User: How can a small helical binder grip a surface where charged side chains lie among hydrophobic patches and exposed backbone? The target is a Rieske domain-containing protein, and the binder is a 63-residue minibinder.

Target: MPEKLIDAGEASALHPGKMQRFDFGGRRILLANVAGRICAVDDTCTHEDASLSSGVLEDVWVRCPLHGSRFNVCTGQALEEPAEENLRSYPVRIEGGRILIALPEGETP

Starting binder: SFKMAFTEVLRIAEEKGIKEAEKAVEEILKRMPNLSLEQRQMLWNAADEPNFGRELVKEVLAQ

Backbone model:
């Protein structure tokens, strides 16, 4: 499947245990550094307007600041059974020290 | 040996699942501490995103 790589900033600026929000084409993406692994998922919790990057990152799990639901920031999997929809996850490459997020060509502006 | 490590992680993810592949990545990173950030991220992609990992195979094997 052809994908475009979108530059989301410098990898060394996103320190282990930290999250940041990346906005691209009206899309909010959560970036997380989990013990040296850079991961990307939708920043919007399944509850409207909640920003997951404003929440708390515990290991690989982000906790929604509004409802406390947890999501795996690398796979998007919702932890709390059952109800929660998974977040979309985005493949990440690191090239030349830059974070590159893979998006299908039909989803770029 | 990075090529072999990458291919093995991808095989494990496809045959045994993501959790087993992630364990393999952790073991590889302990014995290969000098891998670049790019190479480490490629190993995690192979474990967690096997379709994306398969797209990277040509790059990894071509060096």
């Amino acid at each position: 499947m052809p994908e475009k790589l979108i530059d989301a900033g410098e990898a060394s600026a996103l320190h282990p245990g930290k999250m940041q929000r990346f906005d691209f084409g009206g899309r909010r993406i959560l970036l997380a550094n989990v013990a040296g692994r850079i991961c990307a998922v939708d920043d919007t919790c399944t509850h409207e307007d909640a920003s997951l990057s404003s929440g708390v990152l515990e290991d690989v799990w982000v906790r929604c600041p509004l409802h406390g639901s947890r999501f795996n920031v690398c796979t998007g999997q919702a932890l709390e059974e059952p109800a929660e929809e998974n977040l979309r996850s985005y493949p990440v490459r690191i090239e030349g020290g830059r974070i590159l997020i893979a998006l299908p060509e039909g989803e770029t502006p | 040996s990075f090529k072999m490590a990458f291919t093995e992680v991808l095989r494990i993810a496809e045959e045994k699942g993501i959790k087993e592949a992630e364990k393999a990545v952790e073991e590889i990173l302990k014995r290969m501490p000098n891998l670049s950030l790019e190479q480490r991220q490629m190993l995690w992609n192979a474990a967690d995103e096997p379709n994306f990992g398969r797209e990277l195979v040509k790059e990894v094997l071509a060096q």

Advisor: It has to cover nonpolar surface while giving partners to the polar groups it takes out of water. All structures and binding outcomes here are computed predictions, not measurements.

User: What does E22W do in the binder's second helix?

Advisor: Predicted binding is weaker than for the starting design. Binder Glu22 forms a salt bridge with target Arg37, which neutral tryptophan cannot keep. The mutant has no reliable placement, so its new contacts are unknown.

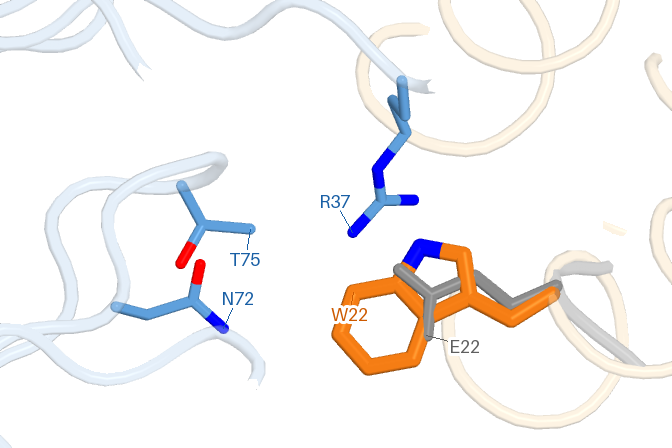
E22W overlaid on the earlier pose, with the old side chain gray, the new one orange, and target Arg37, Asn72 and Thr75 blue. Only one of the repeated predictions is pictured each time, with dashes for its possible hydrogen bonds; the text goes by what most predictions agree on, which may be fewer bonds.

User: And W44Q+E55F, in the third and fourth helices?

Advisor: The modelled interface deteriorates, and the docking is uncertain. Binder Trp44 originally rests against target Arg37, while Glu55 sits near the target's like-charged Glu3. Losing the indole may outweigh any relief of repulsion, but neither mutation is isolated.

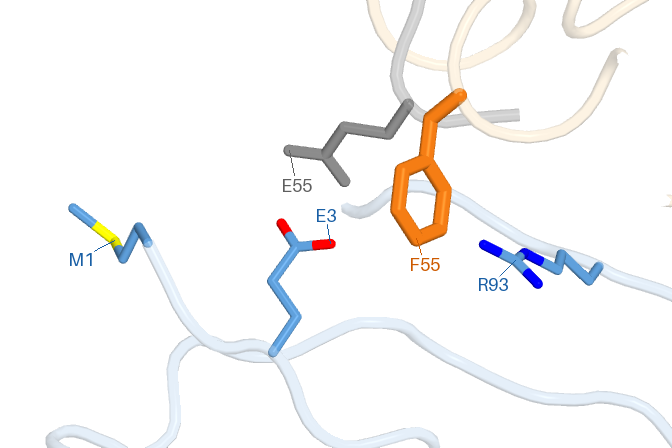
E55F with target Met1, Glu3 and Arg93.

User: What about Q41M+E49W, in the third helix and following loop?

Advisor: This mutant is predicted to bind worse, with no dependable pose. Binder Gln41 hydrogen-bonds to the backbone of target Ile38, and Glu49 to target Ser89. The more hydrophobic replacements probably cannot reproduce those bonds.

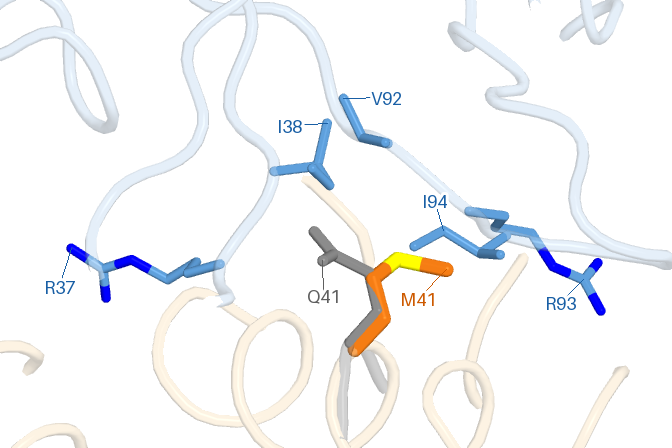
Q41M overlaid on the earlier pose, with target Ile38, Val92 and Ile94.

User: How does E22Q+D48Y fare?

Advisor: It is expected to hurt. Binder Glu22 and third-helix Asp48 both form salt bridges with target Arg37. Neutralizing both plausibly explains why the model cannot settle on a placement.

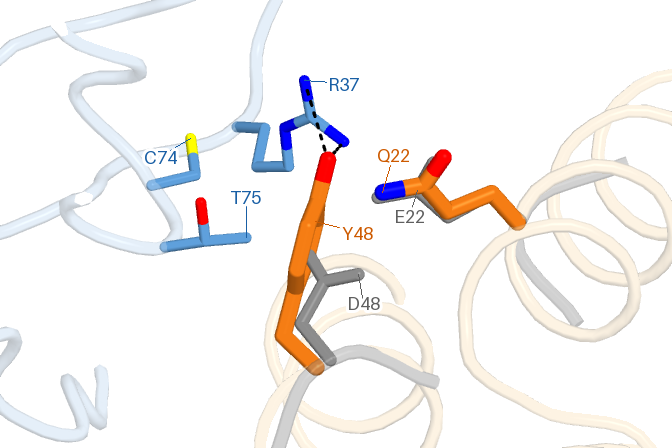
E22Q+D48Y with target Arg37, Cys74 and Thr75.

User: What happens with N45D, in the third helix?

Advisor: Predicted binding weakens. Binder Asn45 hydrogen-bonds to the backbone of target Val92. Aspartate has a similar shape but adds charge, which may be unwelcome in this version of the interface; the geometry is too uncertain to tell.

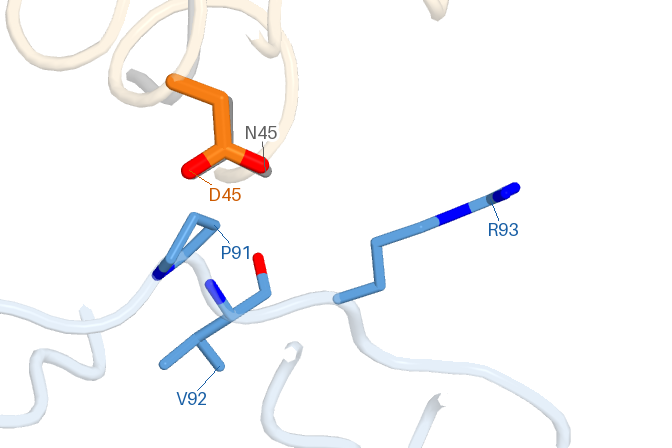
N45D with target Pro91, Val92 and Arg93.

User: And L37F, earlier in that helix?

Advisor: Predicted binding is about the same, so the start remains the running best. Binder Leu37 lies against target Ile94. Phenylalanine keeps the hydrophobic character, though its contacts cannot be assigned reliably here.

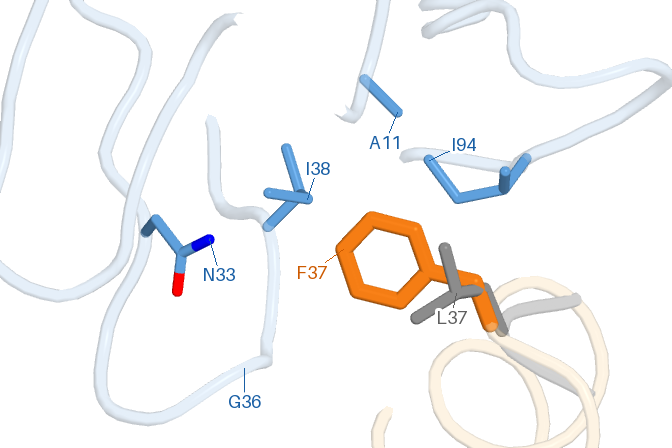
L37F with target Ala11, Ile38 and Ile94.

User: What comes of Q41G+N45D?

Advisor: The pair is predicted to bind worse, with its position unresolved. Besides its hydrogen bond, binder Gln41 touches target Ile38, Val92 and Ile94. Glycine removes that side chain and may loosen the helix, although N45D alone is already unfavorable in this background.

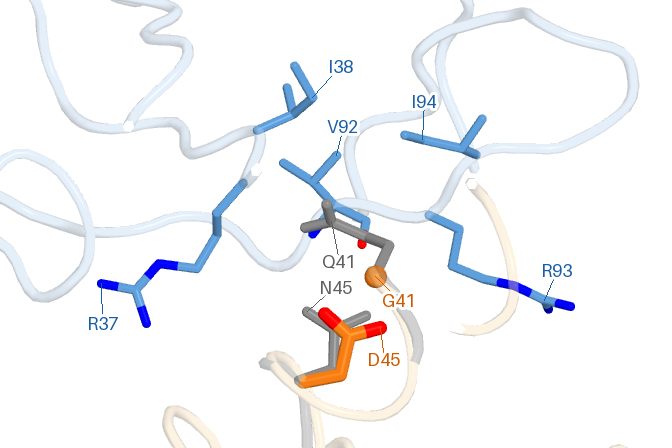
Q41G+N45D overlaid on the earlier pose, with target Ile38, Val92 and Ile94.

User: What about reversing charges with E22R+E38K?

Advisor: The modelled interface deteriorates. Binder Glu22 pairs with target Arg37, and third-helix Glu38 with target Arg93. Positive replacements would probably repel both arginines, and no convincing arrangement emerges.

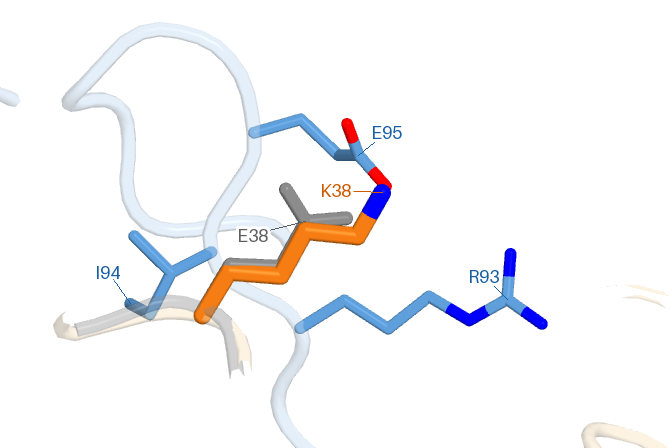
E38K with target Arg93, Ile94 and Glu95.

User: And R31K+Q41Y?

Advisor: Predicted binding is weaker, and the pose is doubtful. Binder Arg31, in the second helix, has no lasting target contact. Suspicion therefore falls on tyrosine, which may fit poorly where the slimmer Gln41 reaches the target backbone.

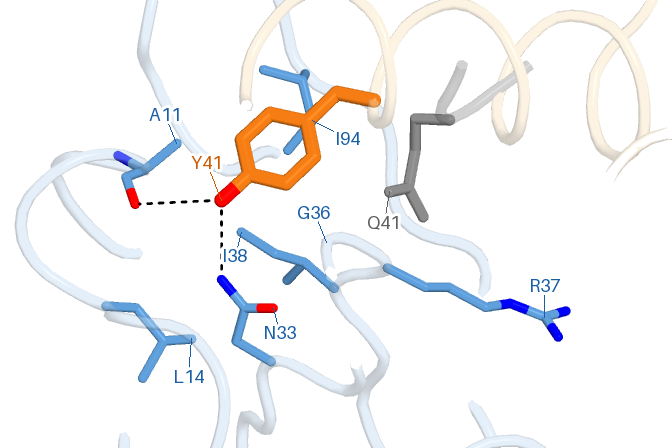
Q41Y with target Arg37, Ile38 and Ile94.

User: How does E22I+D48A compare?

Advisor: It is expected to hurt. Both salt bridges to target Arg37 are again removed, leaving no trustworthy placement. Since polar and nonpolar replacements fare alike, the missing charge is a likely cause.

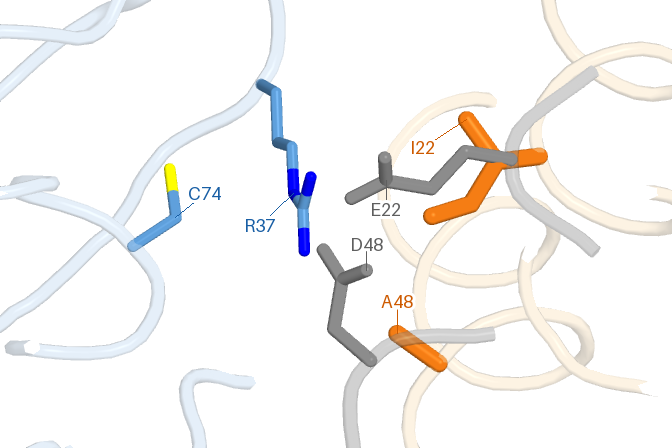
E22I+D48A with target Arg37 and Cys74.

User: What does E27R do in the second helix?

Advisor: Predicted binding is essentially unchanged. Neither glutamate nor arginine here touches the target consistently, which probably explains the tolerance. The mutation is not kept.

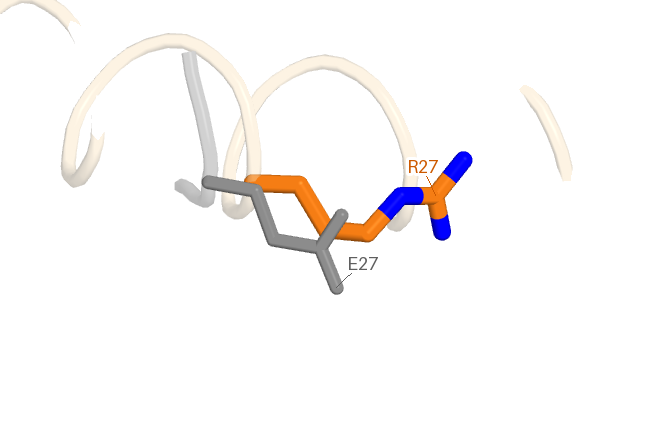
E27R, with no target residue close enough to draw.

User: And W44E?

Advisor: This mutant is predicted to bind worse. Glutamate could in principle pair with target Arg37, but no clear pose supports that. The broad ring of binder Trp44 seems to suit the arginine better than another charge does.

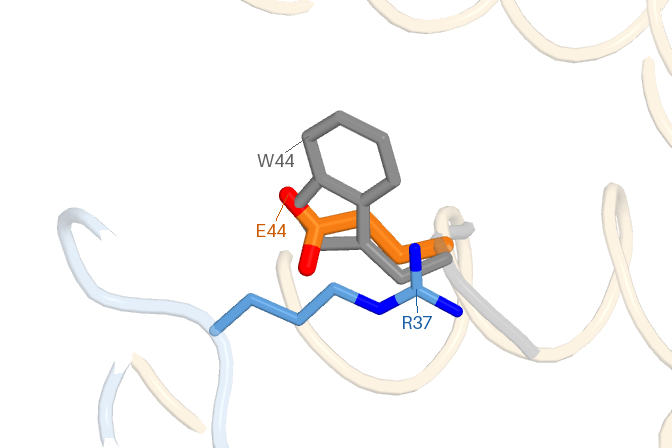
W44E with target Arg37.

User: What happens with L37F+E49H?

Advisor: Predicted binding is much stronger, and this becomes the running best. Binder Phe37 reaches beyond target Ile94 to Ala11 and Ile38, covering more hydrophobic surface. Binder His49 trades glutamate's hydrogen bond with target Ser89 for one to the Tyr90 backbone, and nestles against Ser89, Tyr90 and Pro91. Binder Glu38 also gains a hydrogen bond to the backbone of target Gly96 and escapes the nearby charge of Glu95.

Because L37F alone changes little, His49 appears important, though it may depend on Phe37.

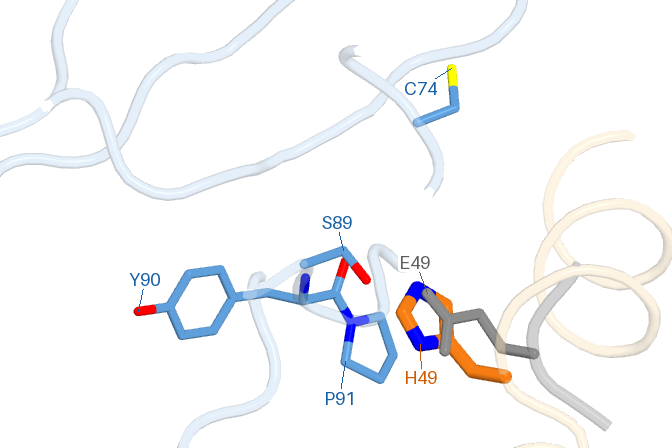
E49H with target Ser89, Tyr90 and Pro91.

User: From that design, what does E38F+E55M do?

Advisor: The modelled interface deteriorates. Binder Phe38 touches target Glu95 but gives up glutamate's contact with Ile94 and its bond to Gly96. Binder Met55 removes the like-charge pairing with target Glu3 yet only grazes Met1, apparently too little compensation.

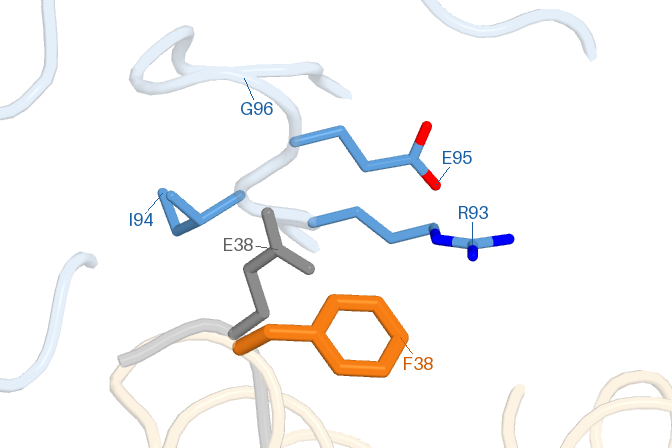
E38F with target Ile94, Glu95 and Gly96.

User: And E38R+F52I?

Advisor: Predicted binding is far weaker, with no credible docking. Binder Phe52, in the fourth helix, covers target Pro91, Arg93 and Ala102, which the smaller isoleucine may not span. Binder Arg38 could also repel target Arg93; the two effects cannot be separated.

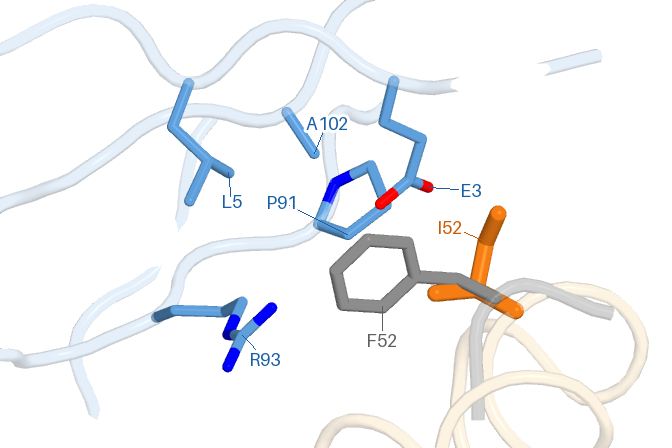
F52I with target Pro91, Arg93 and Ala102.

User: What about F52Y?

Advisor: The modelled interface improves, and Tyr52 joins the running best. Its ring retains target Pro91 and Ala102 and touches Glu3 in place of Arg93, which binder Met42 now contacts. Tyrosine plausibly suits this patch by preserving aromatic packing while offering a hydroxyl to its charged rim.

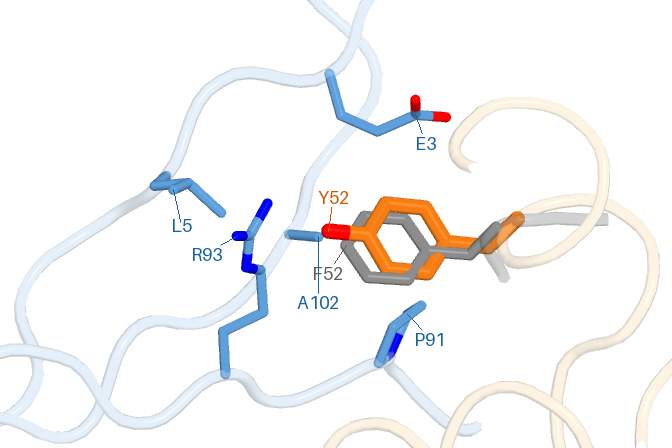
F52Y with target Glu3, Pro91, Arg93 and Ala102.

User: How does E22Y+H49V fare?

Advisor: It is predicted to bind far worse, and its placement is unclear. Tyrosine forfeits the salt bridge to target Arg37. Valine's side chain cannot replace histidine's bond to the target Tyr90 backbone and probably covers less of that loop. Either loss could dominate.

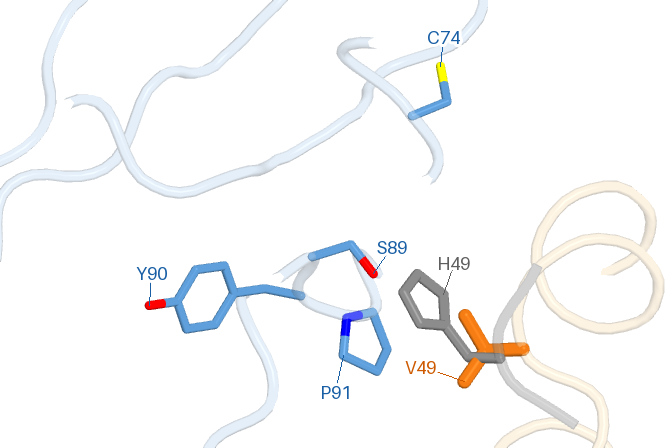
H49V with target Ser89, Tyr90 and Pro91.

User: And F6I+N45D?

Advisor: Together they are expected to help, and both are kept. Position 6, in the binder's first helix, has no persistent target contact before or after. Binder Asp45 retains a hydrogen bond to the target Val92 backbone and adds contact with Pro91. Target Arg93 gains a hydrogen bond from binder Tyr52 and packing from Leu56. Binder His49 loses its bond to target Tyr90, while Glu55 no longer crowds target Glu3.

N45D is unfavorable in the starting design, so its effect may depend on its neighbors, or Ile6 may adjust helix packing. Neither mutation earns the credit alone.

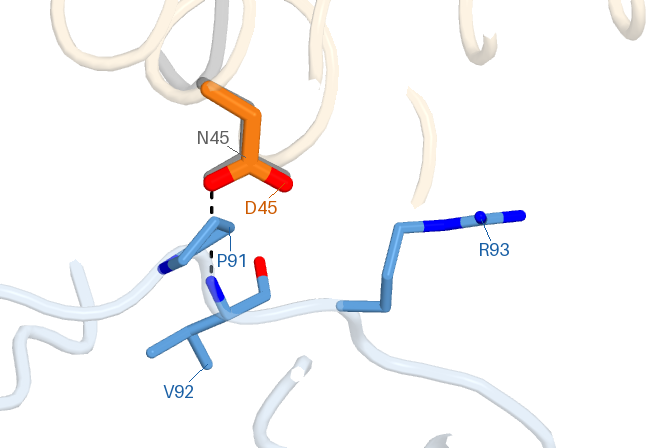
N45D with target Pro91, Val92 and Arg93.

User: Which design is best overall?

Advisor: The one carrying F6I+L37F+N45D+E49H+F52Y, which has a confidently modelled interface and is predicted to bind far better than the start.

Final binder: SFKMAITEVLRIAEEKGIKEAEKAVEEILKRMPNLSFEQRQMLWDAADHPNYGRELVKEVLAQ

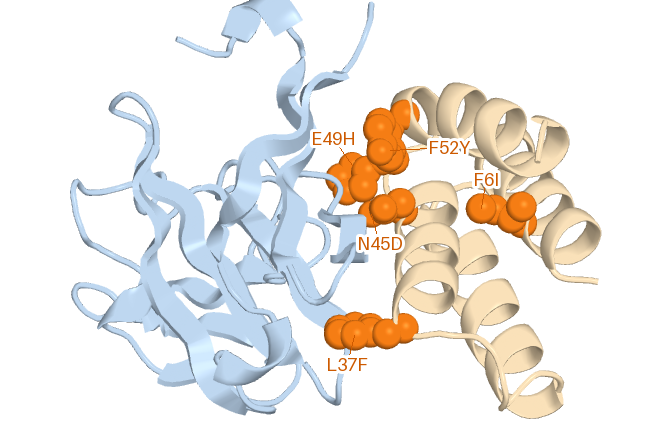
The final complex, with the target pale blue, the binder pale orange, and side chains that differ from the start as orange spheres.

User: What does this target want from a binder?

Advisor: The predictions favor surrounding target Arg37 with acids at binder positions 22 and 48 and tryptophan at 44. Along the target's Ile38 and Val92 backbone, they favor glutamine at 41 and a small hydrogen-bonding residue at 45, with aspartate's value depending on context.

Rings carry much of the remaining modelled interface: binder Phe37 on target Ala11, Ile38 and Ile94, His49 along the target's Ser89 to Pro91 loop, and Tyr52 over target Pro91 and Ala102. Binder Met42, Tyr52 and Leu56 flank target Arg93, with binder Glu59 supplying a salt bridge.

The predictions argue against neutralizing the acids facing target Arg37 or replacing binder Trp44 with a smaller polar residue. Replacing binder Glu38 or Gln41, or putting branched aliphatic residues at 49 or 52, also looks unfavorable, though that evidence comes only from paired mutations.